The starting design is a 112-residue nanobody modelled against the phage gp6-like head-tail connector protein from Snodgrassella alvi. It sits against the target's helices, using all three binding loops (CDR1 to CDR3) and part of its framework.

Target sequence: MSIVALSEVKQHLRYDDSESDVILELYINAAEAFIKKYLNQTDVDLSNIAIKQAALLLIGHWDADRNGGSSELPNGQHLPSAVLALLEPFRMPLVV

Starting nanobody: EVQLVESGGGLVQAGGSLRLSCVASGIPISDILLAWYRQPPGNERDWVATIYDDKTGYADSVKGRFTVSRDNAKNTLYLQMNSLEPEDTATYYCWDKINYIWGQGTLVTVSS

Computed backbone of the complex, before any changes:
């Protein structure tokens, strides 16, 4: 079961055609893989609304950048802070 | 650490071809969302192509002329650029959109 459906992504990003379906499916797969790795645990419910919202935000970030965003690339770039904030309560921290 | 190094840029005449390489280290390329971007002189960065797993996407301006591919054994992403036009002149960057790592860029100059 994917973390978000293509239809949910298209509603979130306001697409009403299928021209971008291939790239959006690519982003869905990449976002799911990343979030599973970032959370680093097997007991989390990936259907949780906060986790789904994080996936939608991440996909939207990648999609906006694909469509010719004007952002500068800062040194030390990282995930959007809103994505990290949504995921942090579910993350298994590394043991020191 | 994840590191990306682009190469293969140079001077080419219009109608010519070049193949760019992006060598990844520190992570298998199968685990990352990779994209080619380009920045024309004095202009904003433009998306060129994206690859994840075995799926690809292209900007309309390069469809049919550019092909992105990968070689997992060499941990390398390629951009094959054919039928080059002066408007393709730019510094080309390989970008890991998951780990947010950019390469240093490789300059492509297309003369008329």
């Amino acid at each position: 079961m994917s973390i978000v459906a293509l239809s949910e992504v298209k509603q979130h990003l306001r697409y009403d055609d299928s021209e971008s379906d291939v790239i959006l499916e690519l982003y869905i797969n990449a976002a799911e893989a990343f979030i599973k790795k970032y959370l680093n645990q097997t007991d989390v419910d990936l259907s949780n609304i906060a986790i789904k919202q994080a996936a939608l935000l991440l996909i939207g970030h990648w999609d906006a950048d694909r469509n010719g965003g004007s952002s500068e690339l800062p040194n030390g770039q990282h995930l959007p802070s809103a994505v990290l904030a949504l995921l942090e309560p579910f993350r298994m921290p590394l043991v020191v | 650490e994840v590191q990306l190094v682009e190469s293969g840029g140079g001077l080419v005449q219009a109608g010519g071809s070049l193949r760019l390489s992006c060598v990844a280290s520190g992570i298998p390329i199968s685990d990352i969302l990779l994209a080619w971007y380009r920045q024309p002189p004095g202009n904003e960065r433009d998306w060129v192509a994206t690859i994840y797993d075995d799926k690809t996407g292209y900007a309309d301006s390069v469809k049919g002329r550019f092909t992105v591919s990968r070689d997992n054994a060499k941990n390398t992403l390629y951009l094959q650029m054919n039928s080059l036009e002066p408007e393709d002149t730019a510094t080309y960057y390989c970008w890991d959109k998951i780990n947010y790592i950019w390469g240093q860029g490789t300059l492509v100059t297309v003369s008329s």

Residues are numbered sequentially along each chain, not by an antibody scheme. All structures and binding outcomes here come from computation, not experiment. Each step mutates the template, meaning the best design so far, and is judged against it.

## Step 1: position 100

The binder's Tyr100, in CDR3, hydrogen-bonds to target His61 and lies against Gln77, His78 and Leu79. What does leucine in place of Tyr100 do?

It is predicted to weaken binding, and the complex can no longer be modelled reliably. Leucine cannot make the side-chain hydrogen bond, which may be the cause.

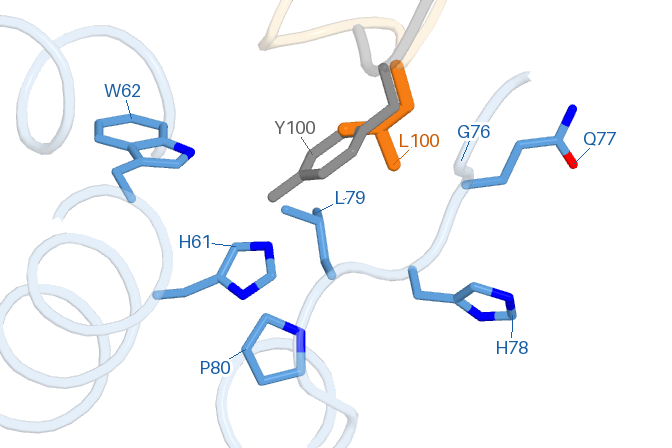
Leucine in place of Tyr100 near target His61 and His78, with the old side chain gray, the new one orange and target residues blue. Only one of the repeated predictions is pictured each time, with dashes for its possible hydrogen bonds; the text counts only contacts that most of the models share.

## Step 2: all three loops

Binder Leu33 in CDR1 touches target Tyr27, Ala30 and Trp62, Tyr52 in CDR2 covers Leu26, Asn29 and Ala30, and Lys97 in CDR3 hydrogen-bonds to Trp62. What follows from proline in place of Leu33, histidine in place of Tyr52, aspartate in place of Lys97 and arginine in place of Tyr100?

The variant is a far poorer predicted binder, with no dependable placement. Lost nonpolar contact is plausible, but no single mutation can be blamed.

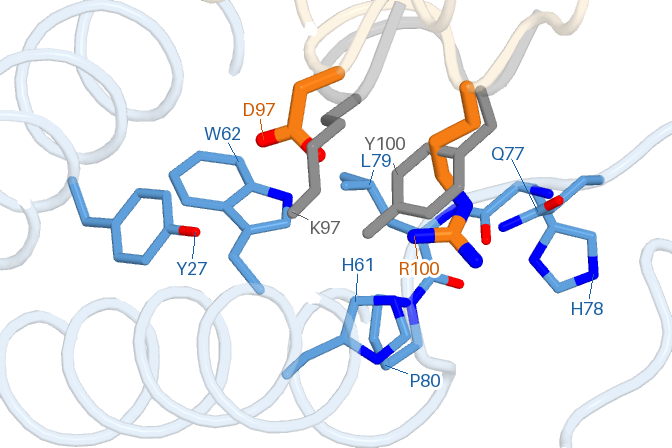
Arginine in place of Tyr100 and aspartate in place of Lys97, overlaid on the template's pose near target His61 and Trp62.

## Step 3: positions 52 and 100

Binder Tyr52 still covers target Leu26, and Tyr100 bonds to His61. How do phenylalanine in place of Tyr52 and arginine in place of Tyr100 fare?

Predicted binding is about level, so the template stays. Phe52 adds target Ala33, and Arg100 forms a salt bridge with Asp65 but loses the bond to His61. Gains and losses may cancel.

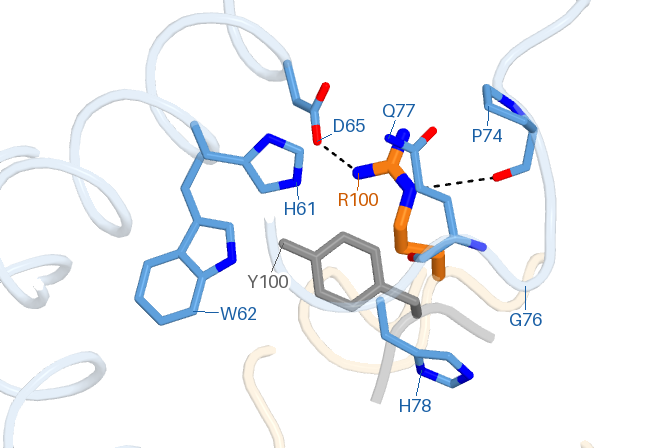
Arginine in place of Tyr100 beside target His61, Asp65 and Gln77.

## Step 4: positions 52 and 97

With binder Tyr52 on target Leu26 and Lys97 on Trp62, what comes of isoleucine in place of Tyr52 and methionine in place of Lys97?

Predicted binding hardly changes, and neither is kept. The nanobody sits differently, however: Ile52 meets target Ala50, Leu86 and Phe90, while the backbone of Met97 bonds to Gln53. The tie therefore says little about the original site.

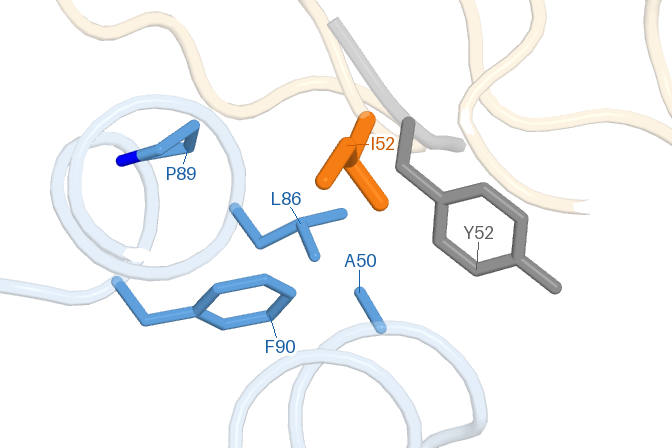
Isoleucine in place of Tyr52 near target Ala50, Leu86 and Phe90, with the old binder overlaid on the new pose.

## Step 5: position 57

Binder Gly57, in CDR2, only grazes target Ile23. What does alanine in place of Gly57 bring?

It is predicted to strengthen binding and joins the template. Ala57 rests against Ile23, its methyl group probably filling a small nonpolar gap. Binder Lys97 also trades one hydrogen bond to Trp62 for a salt bridge with Asp65.

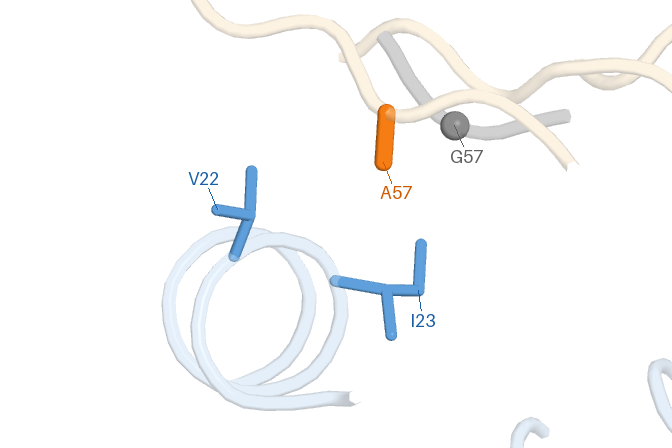
Alanine in place of Gly57 beside target Val22 and Ile23.

## Step 6: position 97

Binder Lys97 now touches target Trp62 and pairs with Asp65. What happens with glutamate in place of Lys97?

The result is a better predicted binder and the new template. Glu97 sits near the like-charged Asp65, binder Arg45 loses a salt bridge to that residue, and binder Ile98 leaves Trp62. Although binder Lys55 gains target Asn29, the contacts do not explain the improvement.

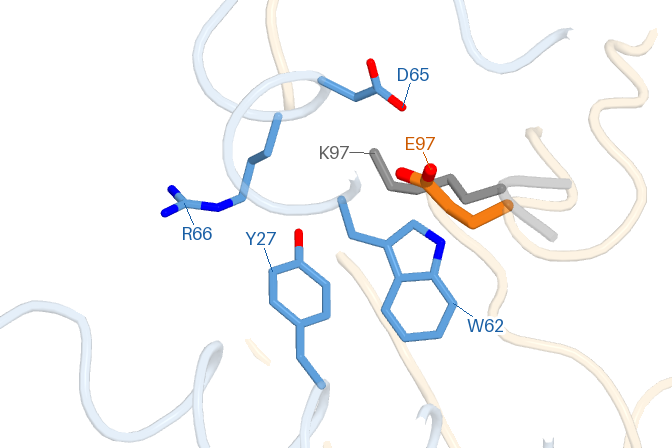
Glutamate in place of Lys97 near target Trp62, Asp65 and Arg66.

## Step 7: position 51

Binder Ile51, in CDR2, just brushes target Leu26. Does methionine in place of Ile51 matter?

Predicted binding is essentially unchanged, and Ile51 stays. Methionine is equally marginal, suggesting that this position contributes little directly.

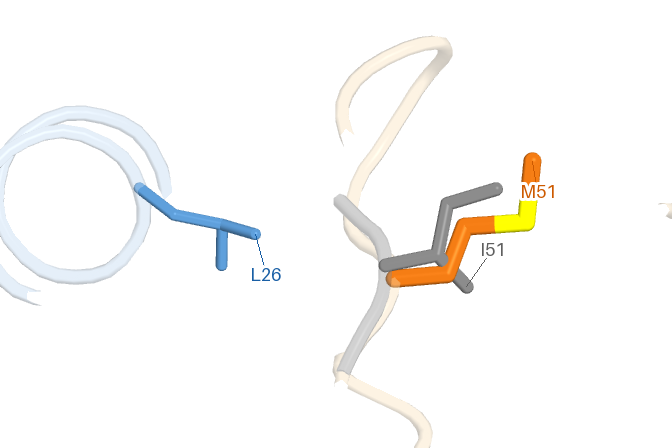
Methionine in place of Ile51 near target Leu26.

## Step 8: positions 28, 52, 55 and 100

Binder Pro28 has no lasting target contact, Tyr52 and Lys55 share target Leu26 and Asn29, and Tyr100 lies along His61 and Gly76 to Leu79. What about serine in place of Pro28, phenylalanine in place of Tyr52, leucine in place of Lys55 and arginine in place of Tyr100?

Together they are predicted to strengthen binding, and all are carried forward. Ser28 stays clear, Phe52 adds target Ala33, and Leu55 keeps the lysine's partners. Arg100 now both bonds to His61 and pairs with Asp65, which may help, though this step cannot divide the credit.

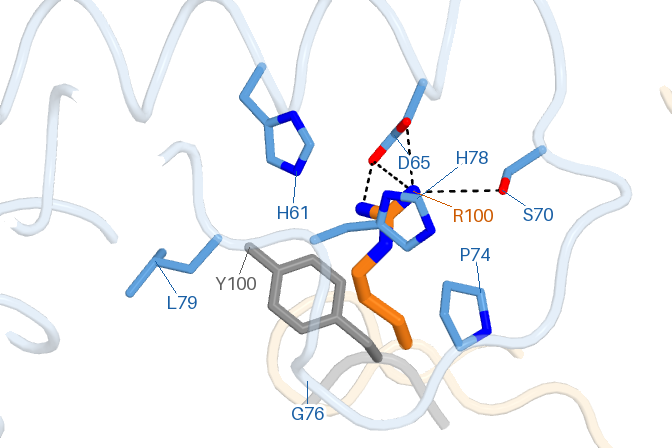
Arginine in place of Tyr100 beside target His61, Asp65 and His78.

## Step 9: position 30

Binder Ser30, in CDR1, makes no consistent target contact. What is the effect of lysine in place of Ser30?

Predicted binding holds level, and the template stands. The lysine finds no partner either, so its charge presumably goes unused.

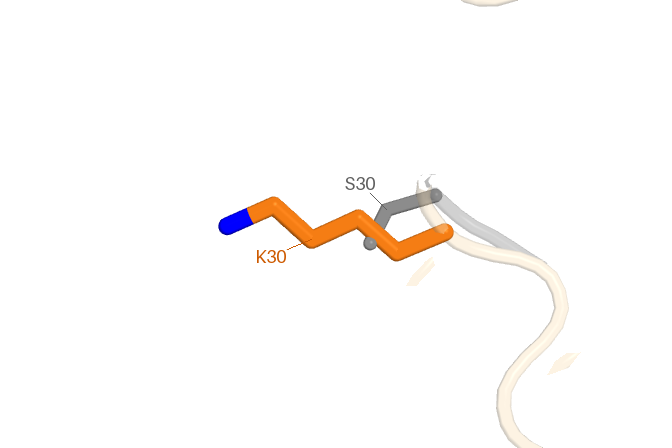
Lysine in place of Ser30, with no target residue close enough to draw.

## Step 10: position 33

Binder Leu33 lies against target Tyr27, Ala30 and Trp62. How does valine in place of Leu33 compare?

It is a comparable predicted binder and is not adopted. The shorter valine only skims Tyr27 and Ala30 and misses Trp62, so a modest loss of contact seems tolerable here.

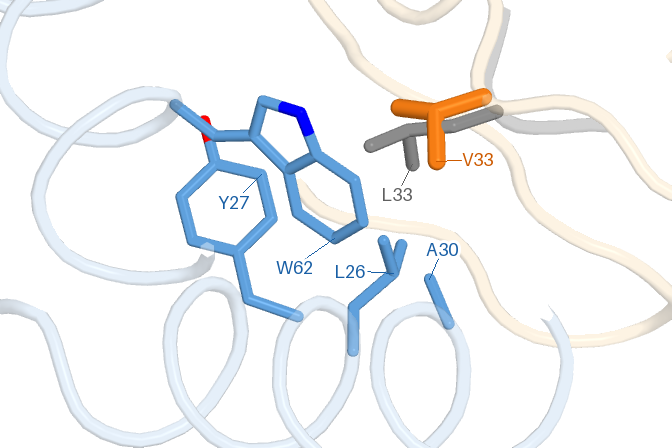
Valine in place of Leu33 near target Tyr27, Ala30 and Trp62.

## Step 11: position 55

Binder Leu55, in CDR2, touches target Leu26 and Asn29. What does arginine in place of Leu55 change?

Predicted binding scarcely moves, and leucine remains. Arginine keeps both contacts, as lysine did, probably because the carbon stretch of each side chain suffices.

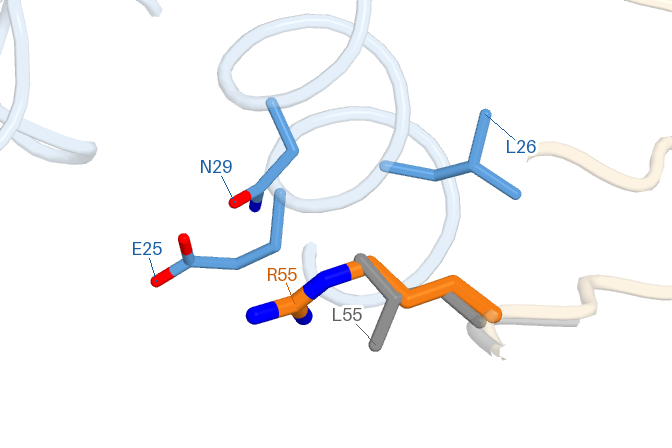
Arginine in place of Leu55 near target Glu25, Leu26 and Asn29.

## Step 12: positions 33, 51, 55 and 100

Binder Leu33 reaches target Trp62, Ile51 and Leu55 border Leu26, and Arg100 holds His61 and Asp65. What results from tyrosine in place of Leu33, phenylalanine in place of both Ile51 and Leu55, and lysine in place of Arg100?

The set is predicted to weaken binding greatly, leaving the pose uncertain. The new rings may crowd the interface, or lysine may be unable to hold both of arginine's partners.

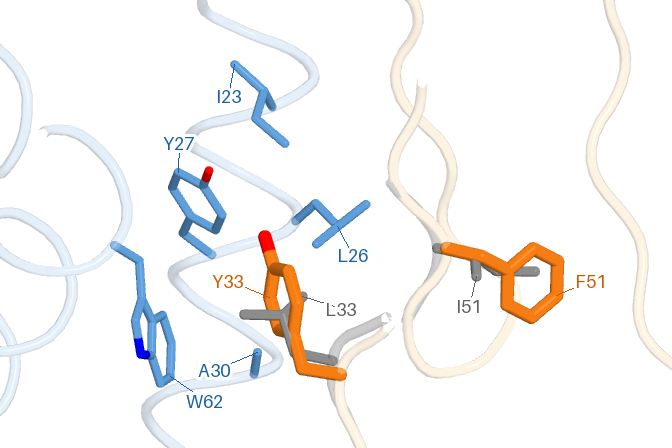
Tyrosine in place of Leu33 and phenylalanine in place of Ile51, overlaid on the template's pose near target Leu26, Tyr27 and Trp62.

## Step 13: positions 33 and 52

Binder Leu33 and Phe52 both touch target Ala30, with Phe52 also spanning Leu26, Asn29 and Ala33. How do glycine in place of Leu33 and leucine in place of Phe52 perform?

They give a much poorer predicted binder that cannot be placed with confidence. Shrinking both side chains probably uncovers this helix, though their effects are not separated.

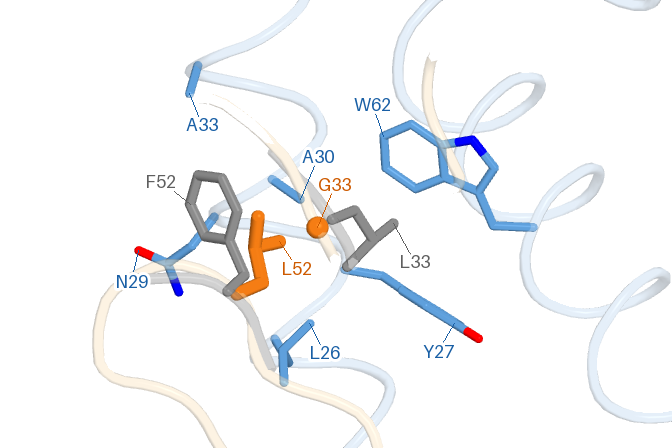
Leucine in place of Phe52 and glycine in place of Leu33, overlaid on the template's pose near target Leu26, Ala30 and Trp62.

## Step 14: positions 33, 52, 55 and 98

Binder Leu33, Phe52 and Leu55 line the helix around target Leu26 and Ala30, while Ile98 in CDR3 touches Phe34 and Trp62. What follows from alanine in place of Leu33, tyrosine in place of Phe52, phenylalanine in place of Leu55 and leucine in place of Ile98?

Predicted binding falls sharply, and no trustworthy pose emerges. Earlier templates accommodated Tyr52, so the other mutations are likelier causes.

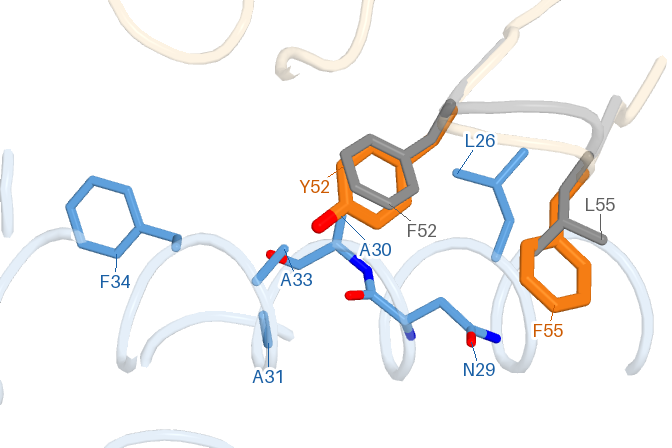
Tyrosine in place of Phe52 and phenylalanine in place of Leu55, overlaid on the template's pose near target Leu26, Asn29 and Ala33.

## Step 15: position 52

The ring of binder Phe52 spans target Leu26, Asn29, Ala30 and Ala33. What does isoleucine in place of Phe52 do alone?

It is predicted to weaken binding greatly. Ile52 keeps only Leu26 and Ala30, and a new salt bridge from binder Asp31 to target Lys37 does not compensate. The small alanines likely leave a shallow surface best covered by a broad ring; the tie with Ile52 in step 4 involved another pose.

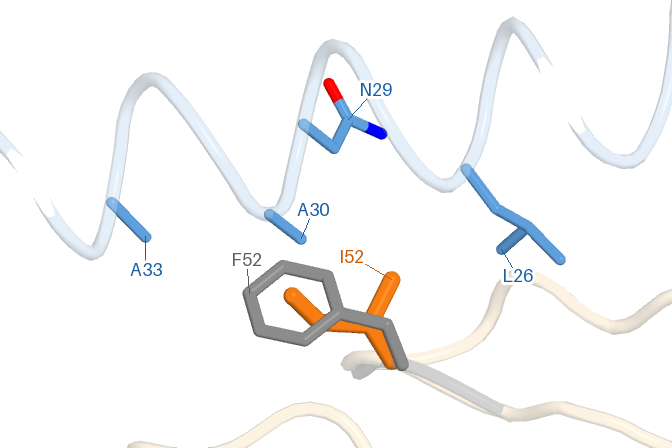
Isoleucine in place of Phe52 beside target Leu26, Asn29, Ala30 and Ala33.

## Step 16: positions 32 and 33

In CDR1, binder Ile32 has no regular target contact, while Leu33 touches Tyr27, Ala30 and Trp62. What comes of leucine in place of Ile32 and isoleucine in place of Leu33?

The pair makes a better predicted binder and becomes the template. Leu32 stays clear, and Ile33 keeps Ala30 and Trp62. Binder Asp31 pairs with target Lys37, and Arg100 takes over target Leu73 from binder Trp102. A subtle shift of CDR1 may be responsible, but neither mutation is tested alone.

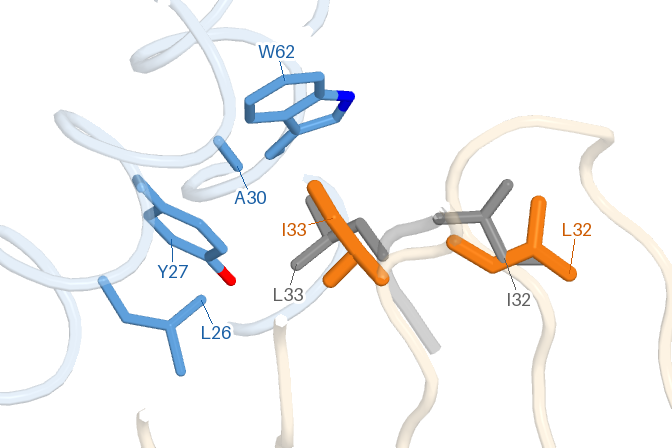
Isoleucine in place of Leu33 and leucine in place of Ile32 near target Tyr27, Ala30 and Trp62.

## Step 17: position 100

Binder Arg100 bonds to target His61, pairs with Asp65 and touches Leu73 and His78. How does tyrosine in place of Arg100 fare?

This reversion is predicted to weaken binding. Tyr100 hydrogen-bonds to both His61 and Asp65, but the salt bridge and the Leu73 contact disappear, and binder Tyr37 leaves target Arg66. Arginine's charge and reach apparently matter in this template.

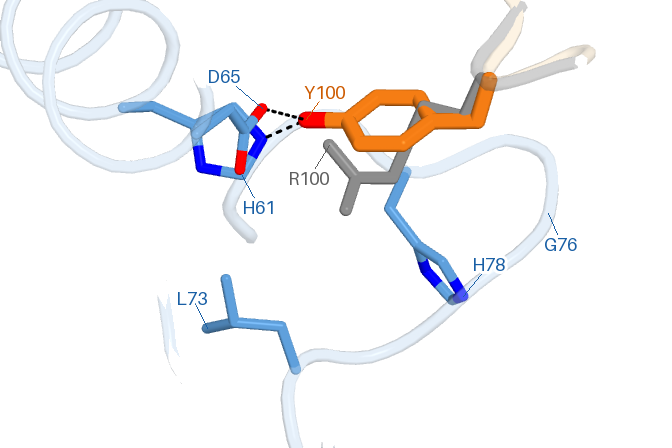
Tyrosine in place of Arg100 near target His61, Asp65, Leu73 and His78.

## Step 18: position 56

Binder Thr56, in CDR2, lightly brushes target Val22 and Leu26. What does lysine in place of Thr56 do?

Predicted binding stays much the same, and threonine is retained. The lysine is just as peripheral, which likely explains the tie.

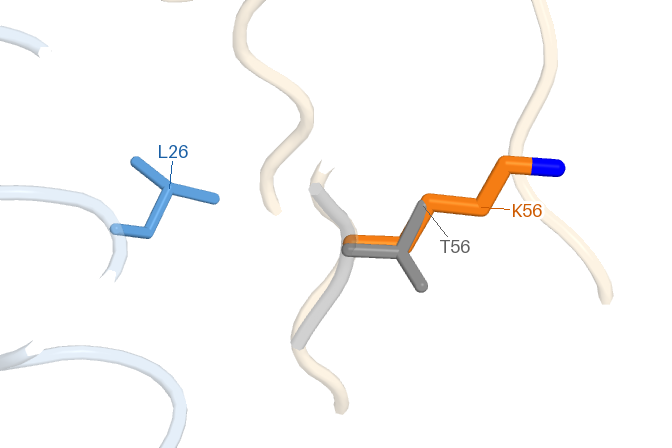
Lysine in place of Thr56 near target Leu26.

## Step 19: position 33

Binder Ile33 touches target Ala30 and Trp62. What about methionine in place of Ile33?

It is a similar predicted binder, so Ile33 stays. Met33 also reaches Leu26 and Tyr27, but the cost of ordering a flexible side chain may offset the extra contact.

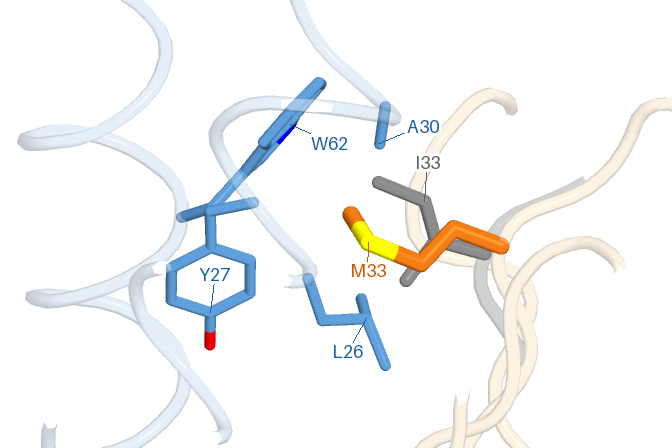
Methionine in place of Ile33 among target Leu26, Tyr27, Ala30 and Trp62.

## What the target wants

The best design is the template from step 16, a far better predicted binder than the start, with a confidently modelled interface. It carries Ser28, Leu32, Ile33, Phe52, Leu55, Ala57, Glu97 and Arg100.

Final nanobody: EVQLVESGGGLVQAGGSLRLSCVASGISISDLILAWYRQPPGNERDWVATIFDDLTAYADSVKGRFTVSRDNAKNTLYLQMNSLEPEDTATYYCWDEINRIWGQGTLVTVSS

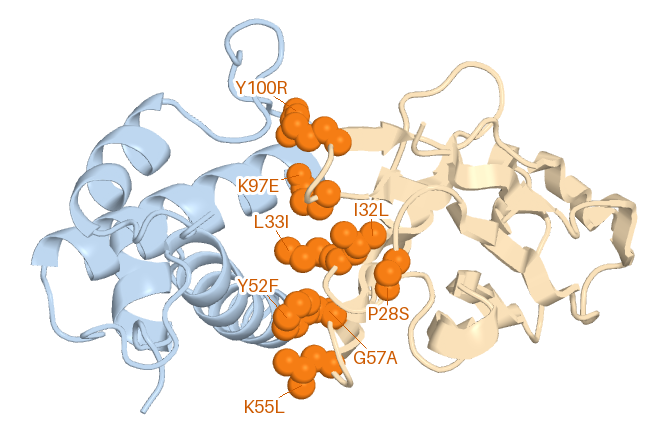
The final complex, with the target pale blue, the binder pale orange and side chains that differ from the start as orange spheres.

The predictions favor nonpolar cover for the target helix running from Val22 to Phe34. That means an aromatic ring at binder position 52 over Leu26 and Ala30, alanine at 57 against Ile23, and a medium-sized nonpolar side chain at 33 between Ala30 and Trp62. Binder Trp47, Thr50 and Ile98 extend this surface.

On the polar side, they favor arginine at binder position 100, engaging target His61 and Asp65, and glutamate over lysine at 97, for unclear reasons. Binder Asp31 adds a salt bridge to target Lys37. Binder positions 30, 51, 55 and 56 tolerate the single mutations tried without predicted gain.

The predictions argue against isoleucine at 52 in this pose and against leucine or a return to tyrosine at 100. Proline, glycine, alanine or tyrosine at 33 and phenylalanine at 55 also deserve caution, though they appear only in combinations with much weaker predicted binding.